The target is a TetR family transcriptional regulator from Leucothrix.

Target sequence: MFSEYGYGGASMQLIADIAELPKSNIMYYFKSKKNLYQLILENMLNAWLKAADEFESSDDPKQAISAYVRAKMQFARDRPYGSTVWAKEIMSGAPLLEPSLSESFNQWTFERVAVLEKWKRDGKITISDPNAFLYLIWASTQHYADFKSQLMILNNNKEFTDAEFEAKTQALNQMILSSAGLTSTPP

Starting binder, a 67-residue minibinder: SEESDKRVARVFRILLEKASELSEEVLVKILEILDAYPPENADEAVDKILELMEKYPEHKEIYEALQ

Modelled complex:
């Protein structure tokens, strides 16, 4: 009848009348559904943001970036459910992303960009755009959760073994470090 | 029925109170059930939620509270 996110007192009364149900049950249904959805979004974002808490305390960009990439890959392996709910919400234009959550995401991003800018000013990394660098890490790591079915198709319809996933993590980490001038190259 | 309506209200109230204690996998699966069962079928949604919760022994206390 409605998409799962219908709301408003007048709308709920109309739904209740058509469905011949108490308005209070309609309200509990949608309130519960909304609450669960918001909780999933909040839990996933908070977990992702916490994964980079060590970013600000390290003077070694190579170690800090590697730890972040590995944490993000581990989240993709362990928490694909929340990642896909988040991805679907964003691809729909984020209509249900609460302002307080988007503000937290913005503030966290600003702070990490400031760290990358400092490393760049100090000559410790060579990146042109710290925002784009973060977006690369997010896109490339979250792919392993959000596009798991495609990866399985390309892997003989099987999930990665632990060894296969570690190999992908190592390869991705090296590509990301290289993009920041943090891998050894011959003179 | 009034008894069915009371059961639906109770289950959803407890889910609202306890959602933060549920694993992400269970939260997403409950959401999928709610997507599949519109509000006129809330009784069926509750049945499916209880079937789901029975399969997760780590949430036994919440499952018992929903009963």
């Amino acid at each position: 009848m409605f998409s799962e996110y219908g709301y408003g007192g007048a709308s709920m009364q109309l739904i209740a009348d058509i469905a011949e149900l108490p308005k209070s049950n309609i309200m509990y249904y949608f309130k519960s559904k909304k609450n669960l959805y918001q909780l999933i979004l909040e839990n996933m974002l908070n977990a992702w943001l916490k994964a980079a808490d060590e970013f600000e305390s390290s003077d070694d960009p190579k170690q800090a970036i590697s730890a972040y990439v590995r944490a993000k890959m581990q989240f993709a392996r362990d928490r694909p459910y929340g990642s896909t709910v988040w991805a679907k919400e964003i691809m729909s234009g984020a209509p249900l992303l609460e302002p307080s959550l988007s503000e937290s995401f913005n503030q966290w991003t600003f702070e990490r960009v400031a760290v990358l800018e400092k490393w760049k000013r100090d000559g410790k990394i060579t990146i042109s755009d710290p925002n784009a660098f973060l977006y690369l890490i997010w896109a490339s790591t979250q792919h392993y959760a959000d596009f798991k079915s495609q990866l399985m198709i390309l892997n003989n319809n099987k999930e990665f073994t632990d060894a296969e996933f570690e190999a992908k993590t190592q390869a991705l980490n090296q590509m990301i470090l290289s993009s920041a001038g943090l891998t050894s190259t011959p003179p | 029925s009034e008894e069915s309506d009371k059961r639906v209200a109770r289950v959803f109230r407890i889910l609202l109170e306890k959602a933060s204690e549920l694993s992400e996998e269970v939260l997403v699966k409950i959401l999928e059930i709610l997507d599949a069962y519109p509000p006129e079928n809330a009784d069926e949604a509750v049945d499916k939620i209880l079937e789901l919760m029975e399969k997760y022994p780590e949430h036994k206390e919440i499952y018992e509270a929903l009963q």

Every structure and every binding effect described here is computed; none has been measured.

## Trial 1: E24F/D43V

The first trial makes two swaps in the starting binder, which serves as the first reference: E24F in helix 2 and D43V in helix 3. The double variant is far more likely to bind, by the model, and becomes the new reference. In the starting binder, Glu24 forms a salt bridge with target Arg79 and its side chain hydrogen-bonds to the backbone of target Gly82. Phe24 gives up both and lies instead against target Ile40, Asn43 and Met44, while still touching Arg79. Position 43 has no steady target contact before or after. Nearby, binder Leu31 gains target Ile40, and binder Glu32 and Asp35 both gain target Tyr81. The likely reason is that a large aromatic side chain suits the nonpolar Ile40 and Met44 better than a charged one, though the trial does not separate the two swaps.

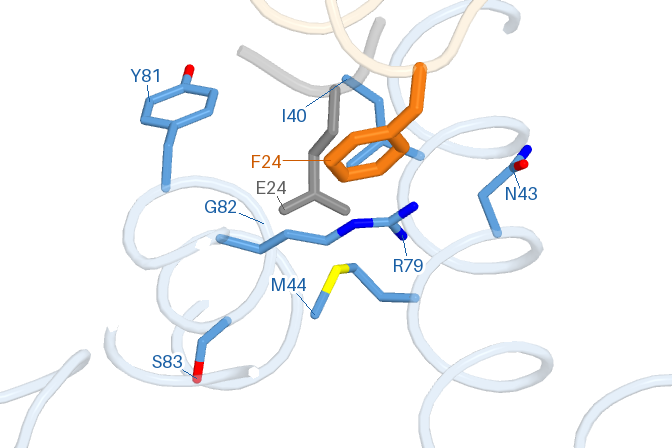
Close-up of E24F, with the old side chain in gray, the new one in orange and target residues Ile40, Asn43, Met44, Arg79, Tyr81, Gly82 and Ser83 in blue. Here and below, any dashes link polar atoms that lie close in one sampled model; the description keeps to bonds found in a majority of the models.

## Trial 2: R13V/A42L

R13V in helix 1 is paired with A42L in helix 3, and the modelled interface deteriorates severely, so the reference stands. Arg13 lies against target Tyr28 in the reference; Val13 finds no steady partner. Ala42 only grazes target Leu21, and the larger Leu42 does not improve on that. The whole binder also shifts on the target: the backbone hydrogen bond from binder Phe12 to target Ser32 disappears, and binder Leu16 loses target Tyr28. One reading is that valine is too short to replace arginine's reach to Tyr28, but the shift could equally come from A42L.

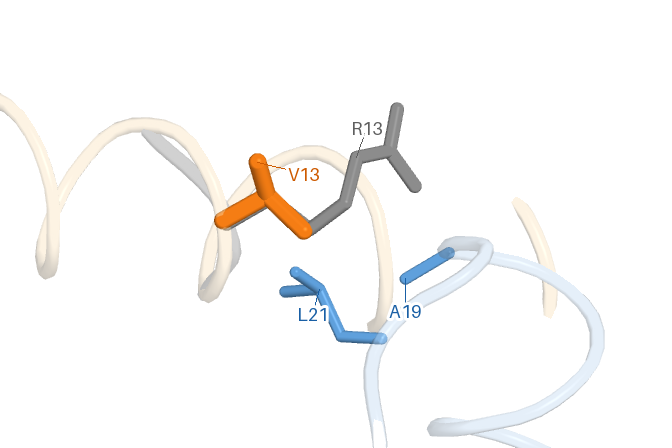
Close-up of R13V, with the old binder laid onto the new pose and target residues Ala19 and Leu21 drawn.

## Trial 3: P38I/P39M

Both swaps fall in the loop between helices 2 and 3, where two prolines sit side by side. With P38I and P39M together, the variant ranks far worse than the reference and is dropped. Pro39 nestles among target Ile15, Ile26, Tyr29 and Phe30. Met39 keeps Ile26 and Tyr29 and adds Asn25, but loses Ile15 and Phe30. Pro38 has only a marginal contact with Tyr29, which Ile38 does not keep. Next door, binder Glu40 loses target Ala19. Proline is rigid and methionine flexible, so the loop may hold its shape less well; which swap matters more is not resolved.

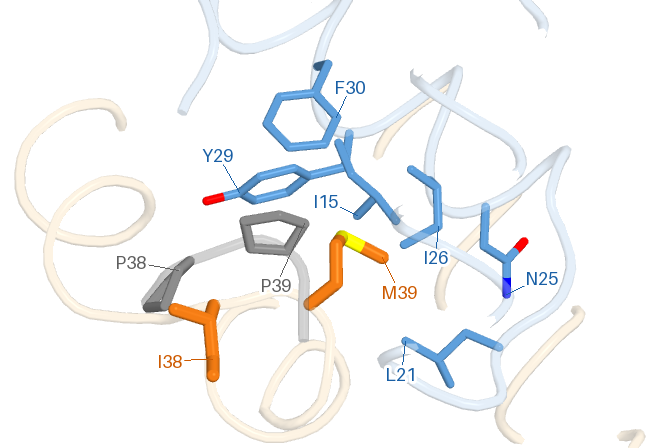
Close-up of P38I and P39M, with target residues Ile15, Leu21, Asn25, Ile26, Tyr29 and Phe30 drawn.

## Trial 4: L27F/P39L

Here L27F, in helix 2, joins P39L, in the loop. The pair scores far below the reference, which is kept. Leu27 sits against target Leu39 and Ile40 in the reference, and Pro39 against Ile15, Ile26, Tyr29 and Phe30. The model does not settle on a placement for the variant, so its new contacts cannot be read. Phenylalanine is bulkier than leucine and may not fit the space beside Leu39 and Ile40, but the loss of Pro39 could contribute just as much.

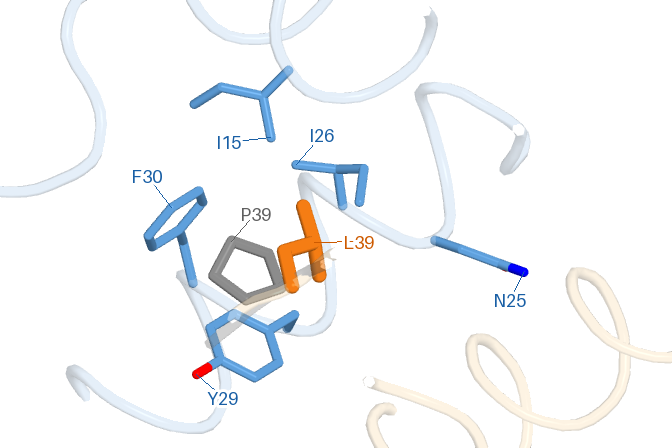
Close-up of P39L, with the variant laid onto the earlier design's pose and target residues Ile15, Asn25, Ile26, Tyr29 and Phe30 drawn.

## Trial 5: E32F/L34I

E32F and L34I are both in helix 2. Together they leave the predicted binding about level with the reference, and they are not carried forward. Glu32 touches target Tyr81; Phe32 keeps that contact and adds Val85. Ile34 does just what Leu34 does, resting on target Tyr29 and Lys33 while its backbone hydrogen-bonds to Tyr29. Against the gain at Val85, binder Leu31 loses target Lys33 and binder Asp35 loses its hydrogen bond to Tyr81. Leucine and isoleucine are equal in size and both nonpolar, which plausibly explains why position 34 tolerates the exchange.

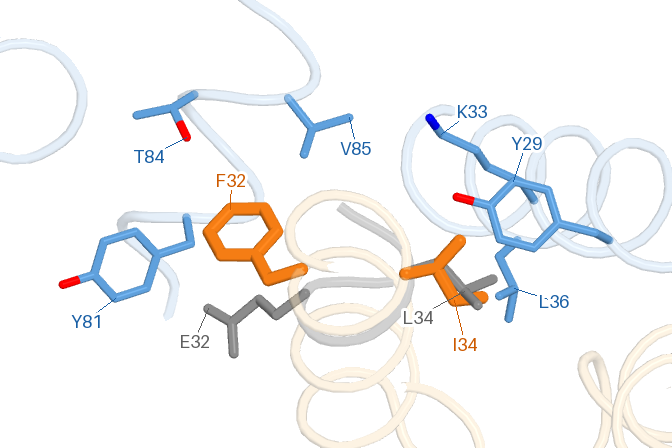
Close-up of E32F and L34I, with target residues Tyr29, Lys33, Leu36, Tyr81, Thr84 and Val85 drawn.

## Trial 6: A19R/E32Y

A19R, in helix 1, is tried with E32Y, in helix 2. The variant is far less likely to bind, by the model, and the reference is unchanged. Ala19 has slight contact with target Asn35, Leu36 and Leu39; Arg19 settles against Leu39. Tyr32 keeps the contact with target Tyr81 that Glu32 makes. The damage appears around them, as binder Ser20 loses target Leu39 and binder Leu16 loses target Tyr28. A long, charged arginine probably crowds the leucines where a small alanine fits. That another aromatic at position 32 is tolerated in Trial 5 adds to the suspicion of A19R without proving it.

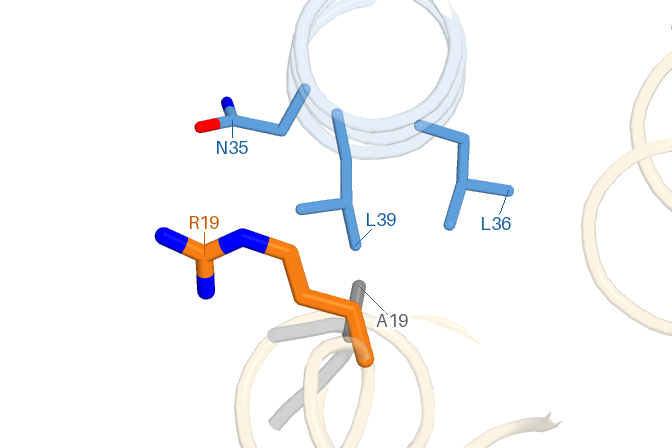
Close-up of A19R, with target residues Asn35, Leu36 and Leu39 drawn.

## Trial 7: S20P/L27F

S20P in helix 1 and L27F in helix 2 change two residues that both touch target Leu39. In silico, the pair underperforms the reference by a wide margin and goes no further. Ser20 rests on Leu39, and Leu27 on Leu39 and Ile40. No dependable arrangement is predicted for the variant, so the fate of these contacts is unknown. Proline commonly disrupts a helix, which may be part of the trouble, but L27F is present too.

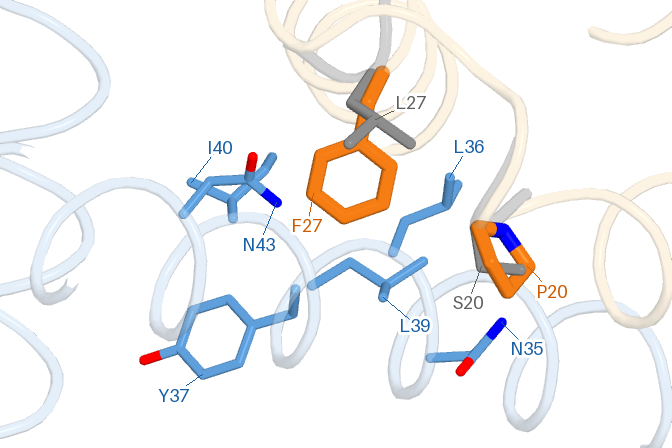
Close-up of S20P and L27F, with the variant laid onto the earlier design's pose and target residues Asn35, Leu36, Tyr37, Leu39, Ile40 and Asn43 drawn.

## Trial 8: D5A/F12T

Two helix 1 residues change here, through D5A and F12T. The result ranks far below the reference, which stays in place. Asp5 touches target Pro22 and its backbone hydrogen-bonds to target Asn25; Ala5 keeps only Pro22. Phe12 lies against target Tyr28, Tyr29 and Ser32, with a backbone hydrogen bond to Ser32. Thr12 still reaches both tyrosines but loses Ser32 altogether. Threonine is smaller than phenylalanine and lacks its ring, so it probably covers the tyrosines less well, though D5A may share the blame.

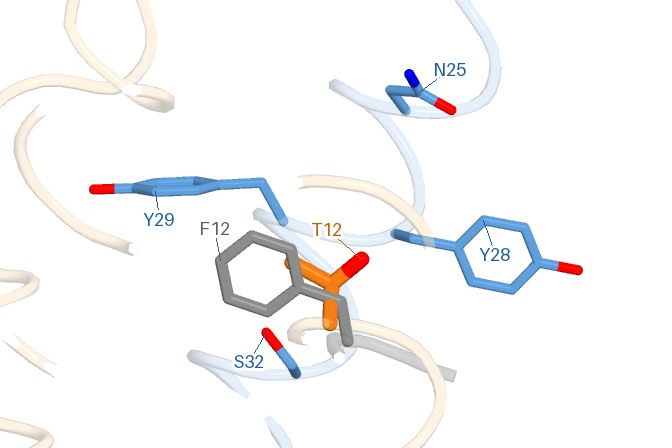
Close-up of F12T, with target residues Asn25, Tyr28, Tyr29 and Ser32 drawn.

## Trial 9: F12T/L27F

F12T returns, now with L27F in place of D5A. Once more the modelled interface deteriorates sharply, and the reference holds. In the reference, Phe12 covers target Tyr28 and Tyr29 from helix 1, while Leu27 meets target Leu39 and Ile40 from helix 2. The variant has no reliable predicted pose, so no contact can be said to replace these. The swaps shrink one nonpolar side chain and enlarge another, and either could be enough to upset the fit.

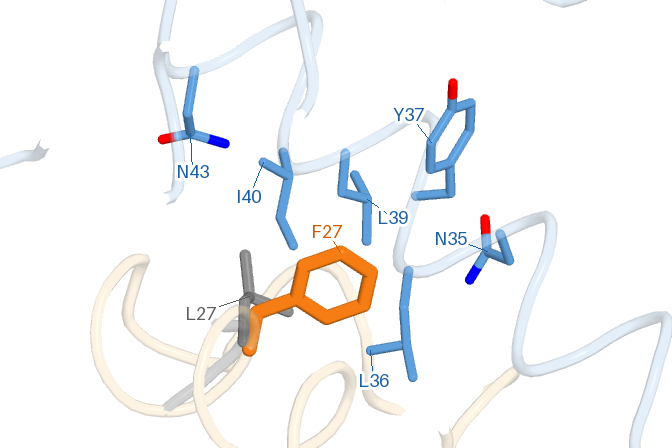
Close-up of L27F, with the variant laid onto the earlier design's pose and target residues Asn35, Leu36, Tyr37, Leu39, Ile40 and Asn43 drawn.

## Trial 10: L16I/S20F

L16I and S20F lie one turn apart in helix 1. The double variant scores far below the reference and is set aside. Leu16 contacts target Tyr28, Lys31 and Asn35, with a backbone hydrogen bond to Asn35. Ile16 keeps Lys31 and gains Ser32, but loses Tyr28 and Asn35. Phe20 holds on to target Leu39, as Ser20 does. Isoleucine matches leucine in size but branches closer to the backbone, so shape may matter at position 16; the bulk of Phe20 is an equally possible cause.

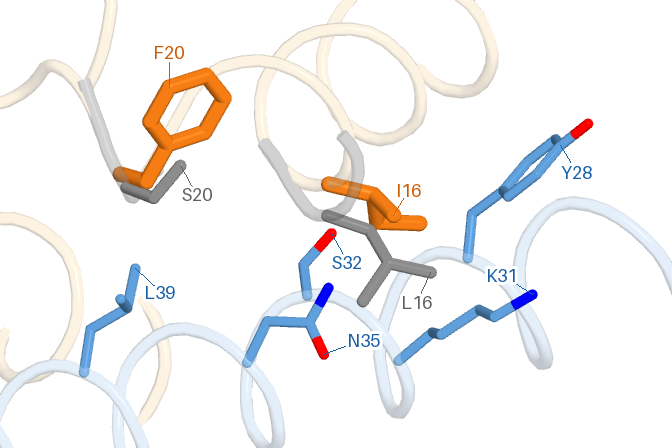
Close-up of L16I and S20F, with target residues Tyr28, Lys31, Ser32, Asn35 and Leu39 drawn.

## Trial 11: L16E/L31Q

L16E in helix 1 and L31Q in helix 2 each replace a leucine with a polar residue. By the model, the variant is far less likely to bind, and the reference remains. Leu31 sits among target Lys33, Tyr37 and Ile40. The variant adopts a different pose, in which Glu16 forms a salt bridge with target Lys33 and its side chain hydrogen-bonds to the backbone of target Met12. Gln31 touches target Asn35, and its side chain hydrogen-bonds to the backbone of Leu36. These new polar contacts apparently do not repay the lost nonpolar ones.

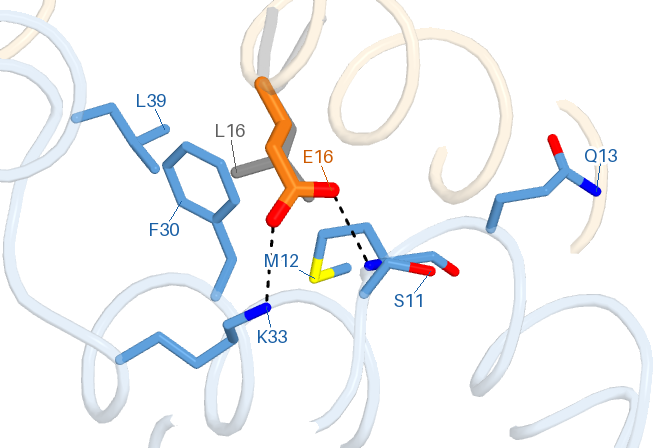
Close-up of L16E, with the old binder laid onto the new pose and target residues Ser11, Met12, Gln13, Phe30, Lys33 and Leu39 drawn.

## Trial 12: L31N/D35E

L31N and D35E are neighbors along one face of helix 2. The pair ranks far worse than the reference and is not kept. Leu31 touches target Lys33, Tyr37 and Ile40, while Asp35 forms a salt bridge with Lys33 and a hydrogen bond to Tyr81. The variant's position is too uncertain to show what becomes of them. Glutamate keeps aspartate's charge, whereas asparagine puts a polar group beside Ile40; that makes L31N the likelier culprit, but this is not isolated.

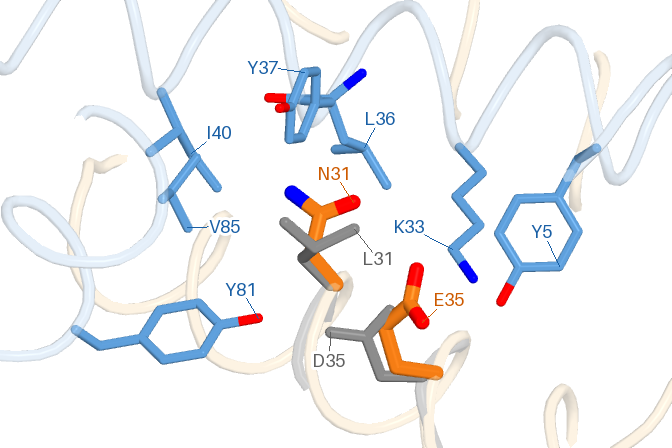
Close-up of L31N and D35E, with the variant laid onto the earlier design's pose and target residues Tyr5, Lys33, Leu36, Tyr37, Ile40, Tyr81 and Val85 drawn.

## Trial 13: K18R/F24W

K18R is in helix 1 and F24W in helix 2. Predicted binding is essentially unchanged, so the reference keeps its place. Residue 18 has no steady target contact as lysine or as arginine. Trp24 keeps all of Phe24's partners, target Ile40, Asn43, Met44 and Arg79, and adds Gly82. In exchange, binder Leu27 and Val28 both lose Ile40. Both residues are large aromatics, which probably explains why one can stand in for the other.

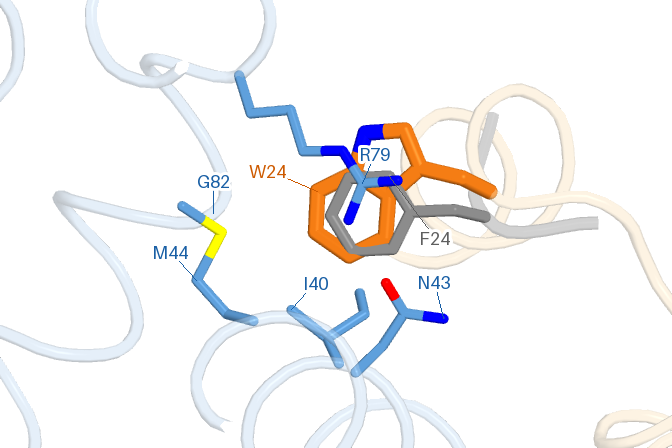
Close-up of F24W, with target residues Ile40, Asn43, Met44, Arg79 and Gly82 drawn.

## Trial 14: D5N/I30G

D5N sits near the start of helix 1 and I30G in the middle of helix 2. This variant outperforms the reference in silico by a plain margin, and both swaps are carried forward. Asn5 keeps Asp5's contact with target Pro22 and the backbone hydrogen bond to target Asn25. Gly30 has almost no contact with target Leu36, which Ile30 does touch. Elsewhere, binder Val8 gains target Leu21, and binder Glu40 trades target Ala19 for Ile15 and Ile18. The contacts do not explain clearly why the pair helps, or which swap is responsible.

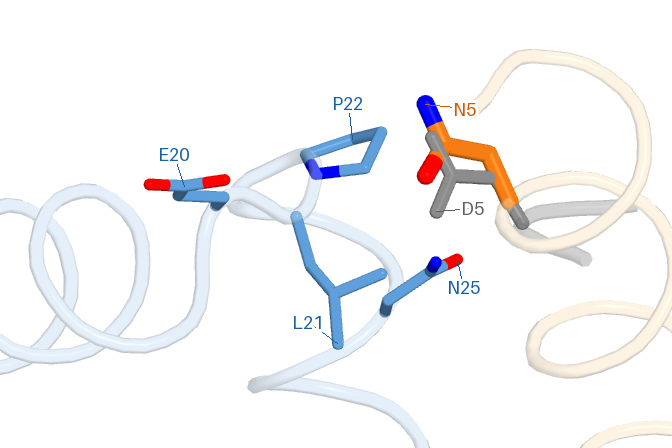
Close-up of D5N, with target residues Glu20, Leu21, Pro22 and Asn25 drawn.

## Trial 15: L27N/P38V

The reference now carries Asn5 and Gly30. Into it go L27N, in helix 2, and P38V, in the loop, and the modelled interface becomes far worse, so neither stays. Leu27 contacts target Leu39 and Ile40, while Pro38 only brushes target Tyr29. The model cannot place the variant with confidence. Asparagine is polar and a poor match for Leu39 and Ile40, which may account for much of the loss, with P38V a possible contributor.

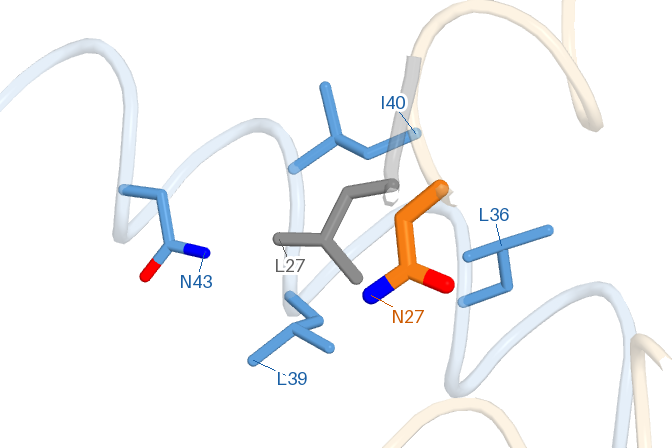
Close-up of L27N, with target residues Leu36, Leu39, Ile40 and Asn43 drawn.

## Trial 16: S4E/I14T

S4E and I14T both belong to helix 1. The variant ranks level with the reference, which is retained. Neither position has a steady target contact before or after the swaps, and no other contact changes appreciably. Side chains that stay clear of the target would be expected to have little direct effect on the interface.

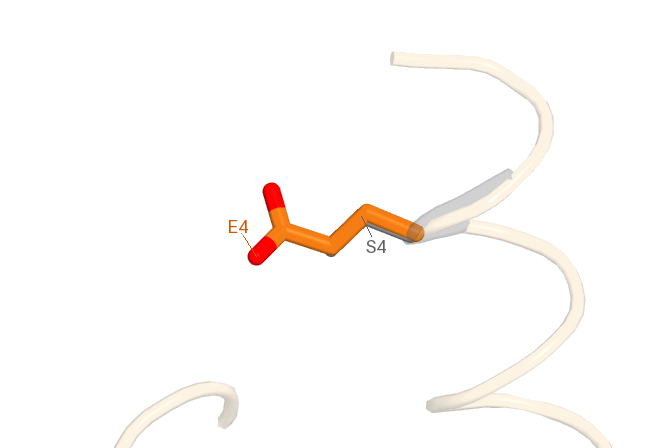
Close-up of S4E, where no target residue is close enough to be drawn.

## Trial 17: L16A/E32P

L16A in helix 1 accompanies E32P in helix 2. The pair falls far below the reference in predicted binding and is discarded. Leu16 meets target Tyr28, Lys31 and Asn35, and Glu32 meets target Tyr81. What the variant does instead is unclear, because its modelled pose is not trustworthy. Alanine is much smaller than leucine and would fill less of the space, while proline may break helix 2; the trial cannot apportion the loss.

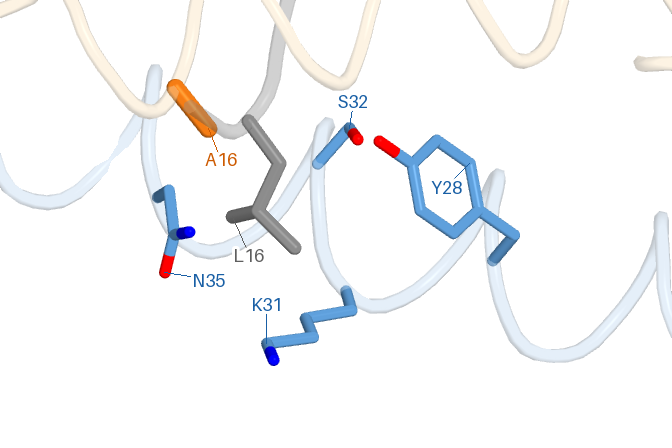
Close-up of L16A, with target residues Tyr28, Lys31, Ser32 and Asn35 drawn.

## Trial 18: F12S/L34I

F12S in helix 1 is combined with L34I in helix 2. The variant ranks worse than the reference, which is therefore left as it was. Ser12 keeps target Tyr28 but loses Tyr29 and the backbone hydrogen bond to Ser32. Ile34 still rests on target Tyr29 and Lys33, though without its backbone hydrogen bond to Tyr29. Binder Tyr37 loses its own backbone bond to Tyr29, and Pro39 its contact there. Serine is small and polar, a weak substitute for an aromatic ring beside two tyrosines. L34I is harmless alongside E32F in Trial 5, so F12S is the likelier cause.

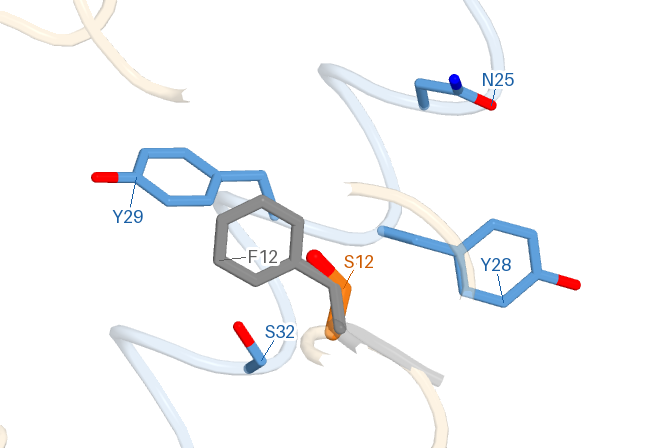
Close-up of F12S, with target residues Asn25, Tyr28, Tyr29 and Ser32 drawn.

## The final design and what this target wants

The best design overall is the reference set in Trial 14, which carries D5N, E24F, I30G and D43V. It ranks far better than the starting binder.

Final binder: SEESNKRVARVFRILLEKASELSFEVLVKGLEILDAYPPENAVEAVDKILELMEKYPEHKEIYEALQ

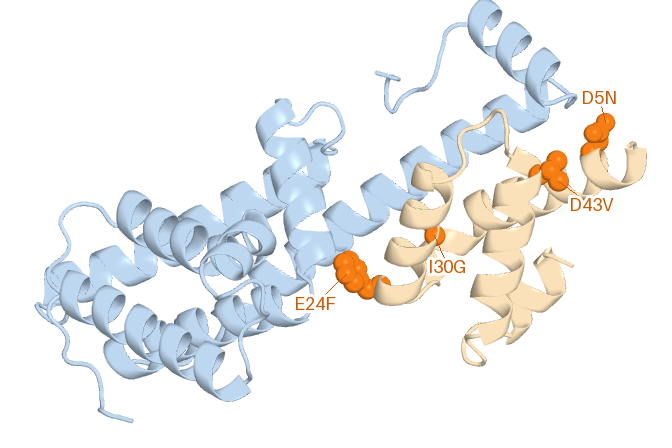
The whole final complex, with the target in pale blue, the binder in pale orange and the side chains that differ from the start as orange spheres.

The predictions favor a binder that presents a mostly nonpolar surface to this target. At position 24, a large aromatic beside target Ile40 and Met44 is favored: phenylalanine comes with a large gain and tryptophan does about as well, although D43V accompanies the first of these. Leucine is favored at positions 16, 27 and 31, facing target Tyr28, Leu39, Ile40 and Tyr37. Every replacement tried there, whether larger, smaller, polar or merely reshaped, ranks far worse, but always with a second swap present. Phenylalanine is favored at position 12, against target Tyr28 and Tyr29, where threonine and serine both fare worse.

The loop is best left with its prolines. Pro39 sits among target Ile15, Tyr29 and Phe30, and no variant that changes it or Pro38 holds up, though neither is tested alone. Asp35 pairs its negative charge with target Lys33, and its one replacement, glutamate, is tried only beside a damaging-looking L31N.

Other positions give more freedom. Position 34 appears to accept leucine or isoleucine, and position 32 accepts phenylalanine in one pairing. Asparagine at 5 and glycine at 30 are favored as a pair, for reasons the contacts leave open. Positions 4, 14 and 18, away from the target, seem to matter little.

The predictions advise against polar or undersized side chains where the binder meets target tyrosines, leucines and Ile40, and against extra bulk at position 27. Arginine at position 19 and proline within the helices also look risky, with the caution that none of these is tested by itself.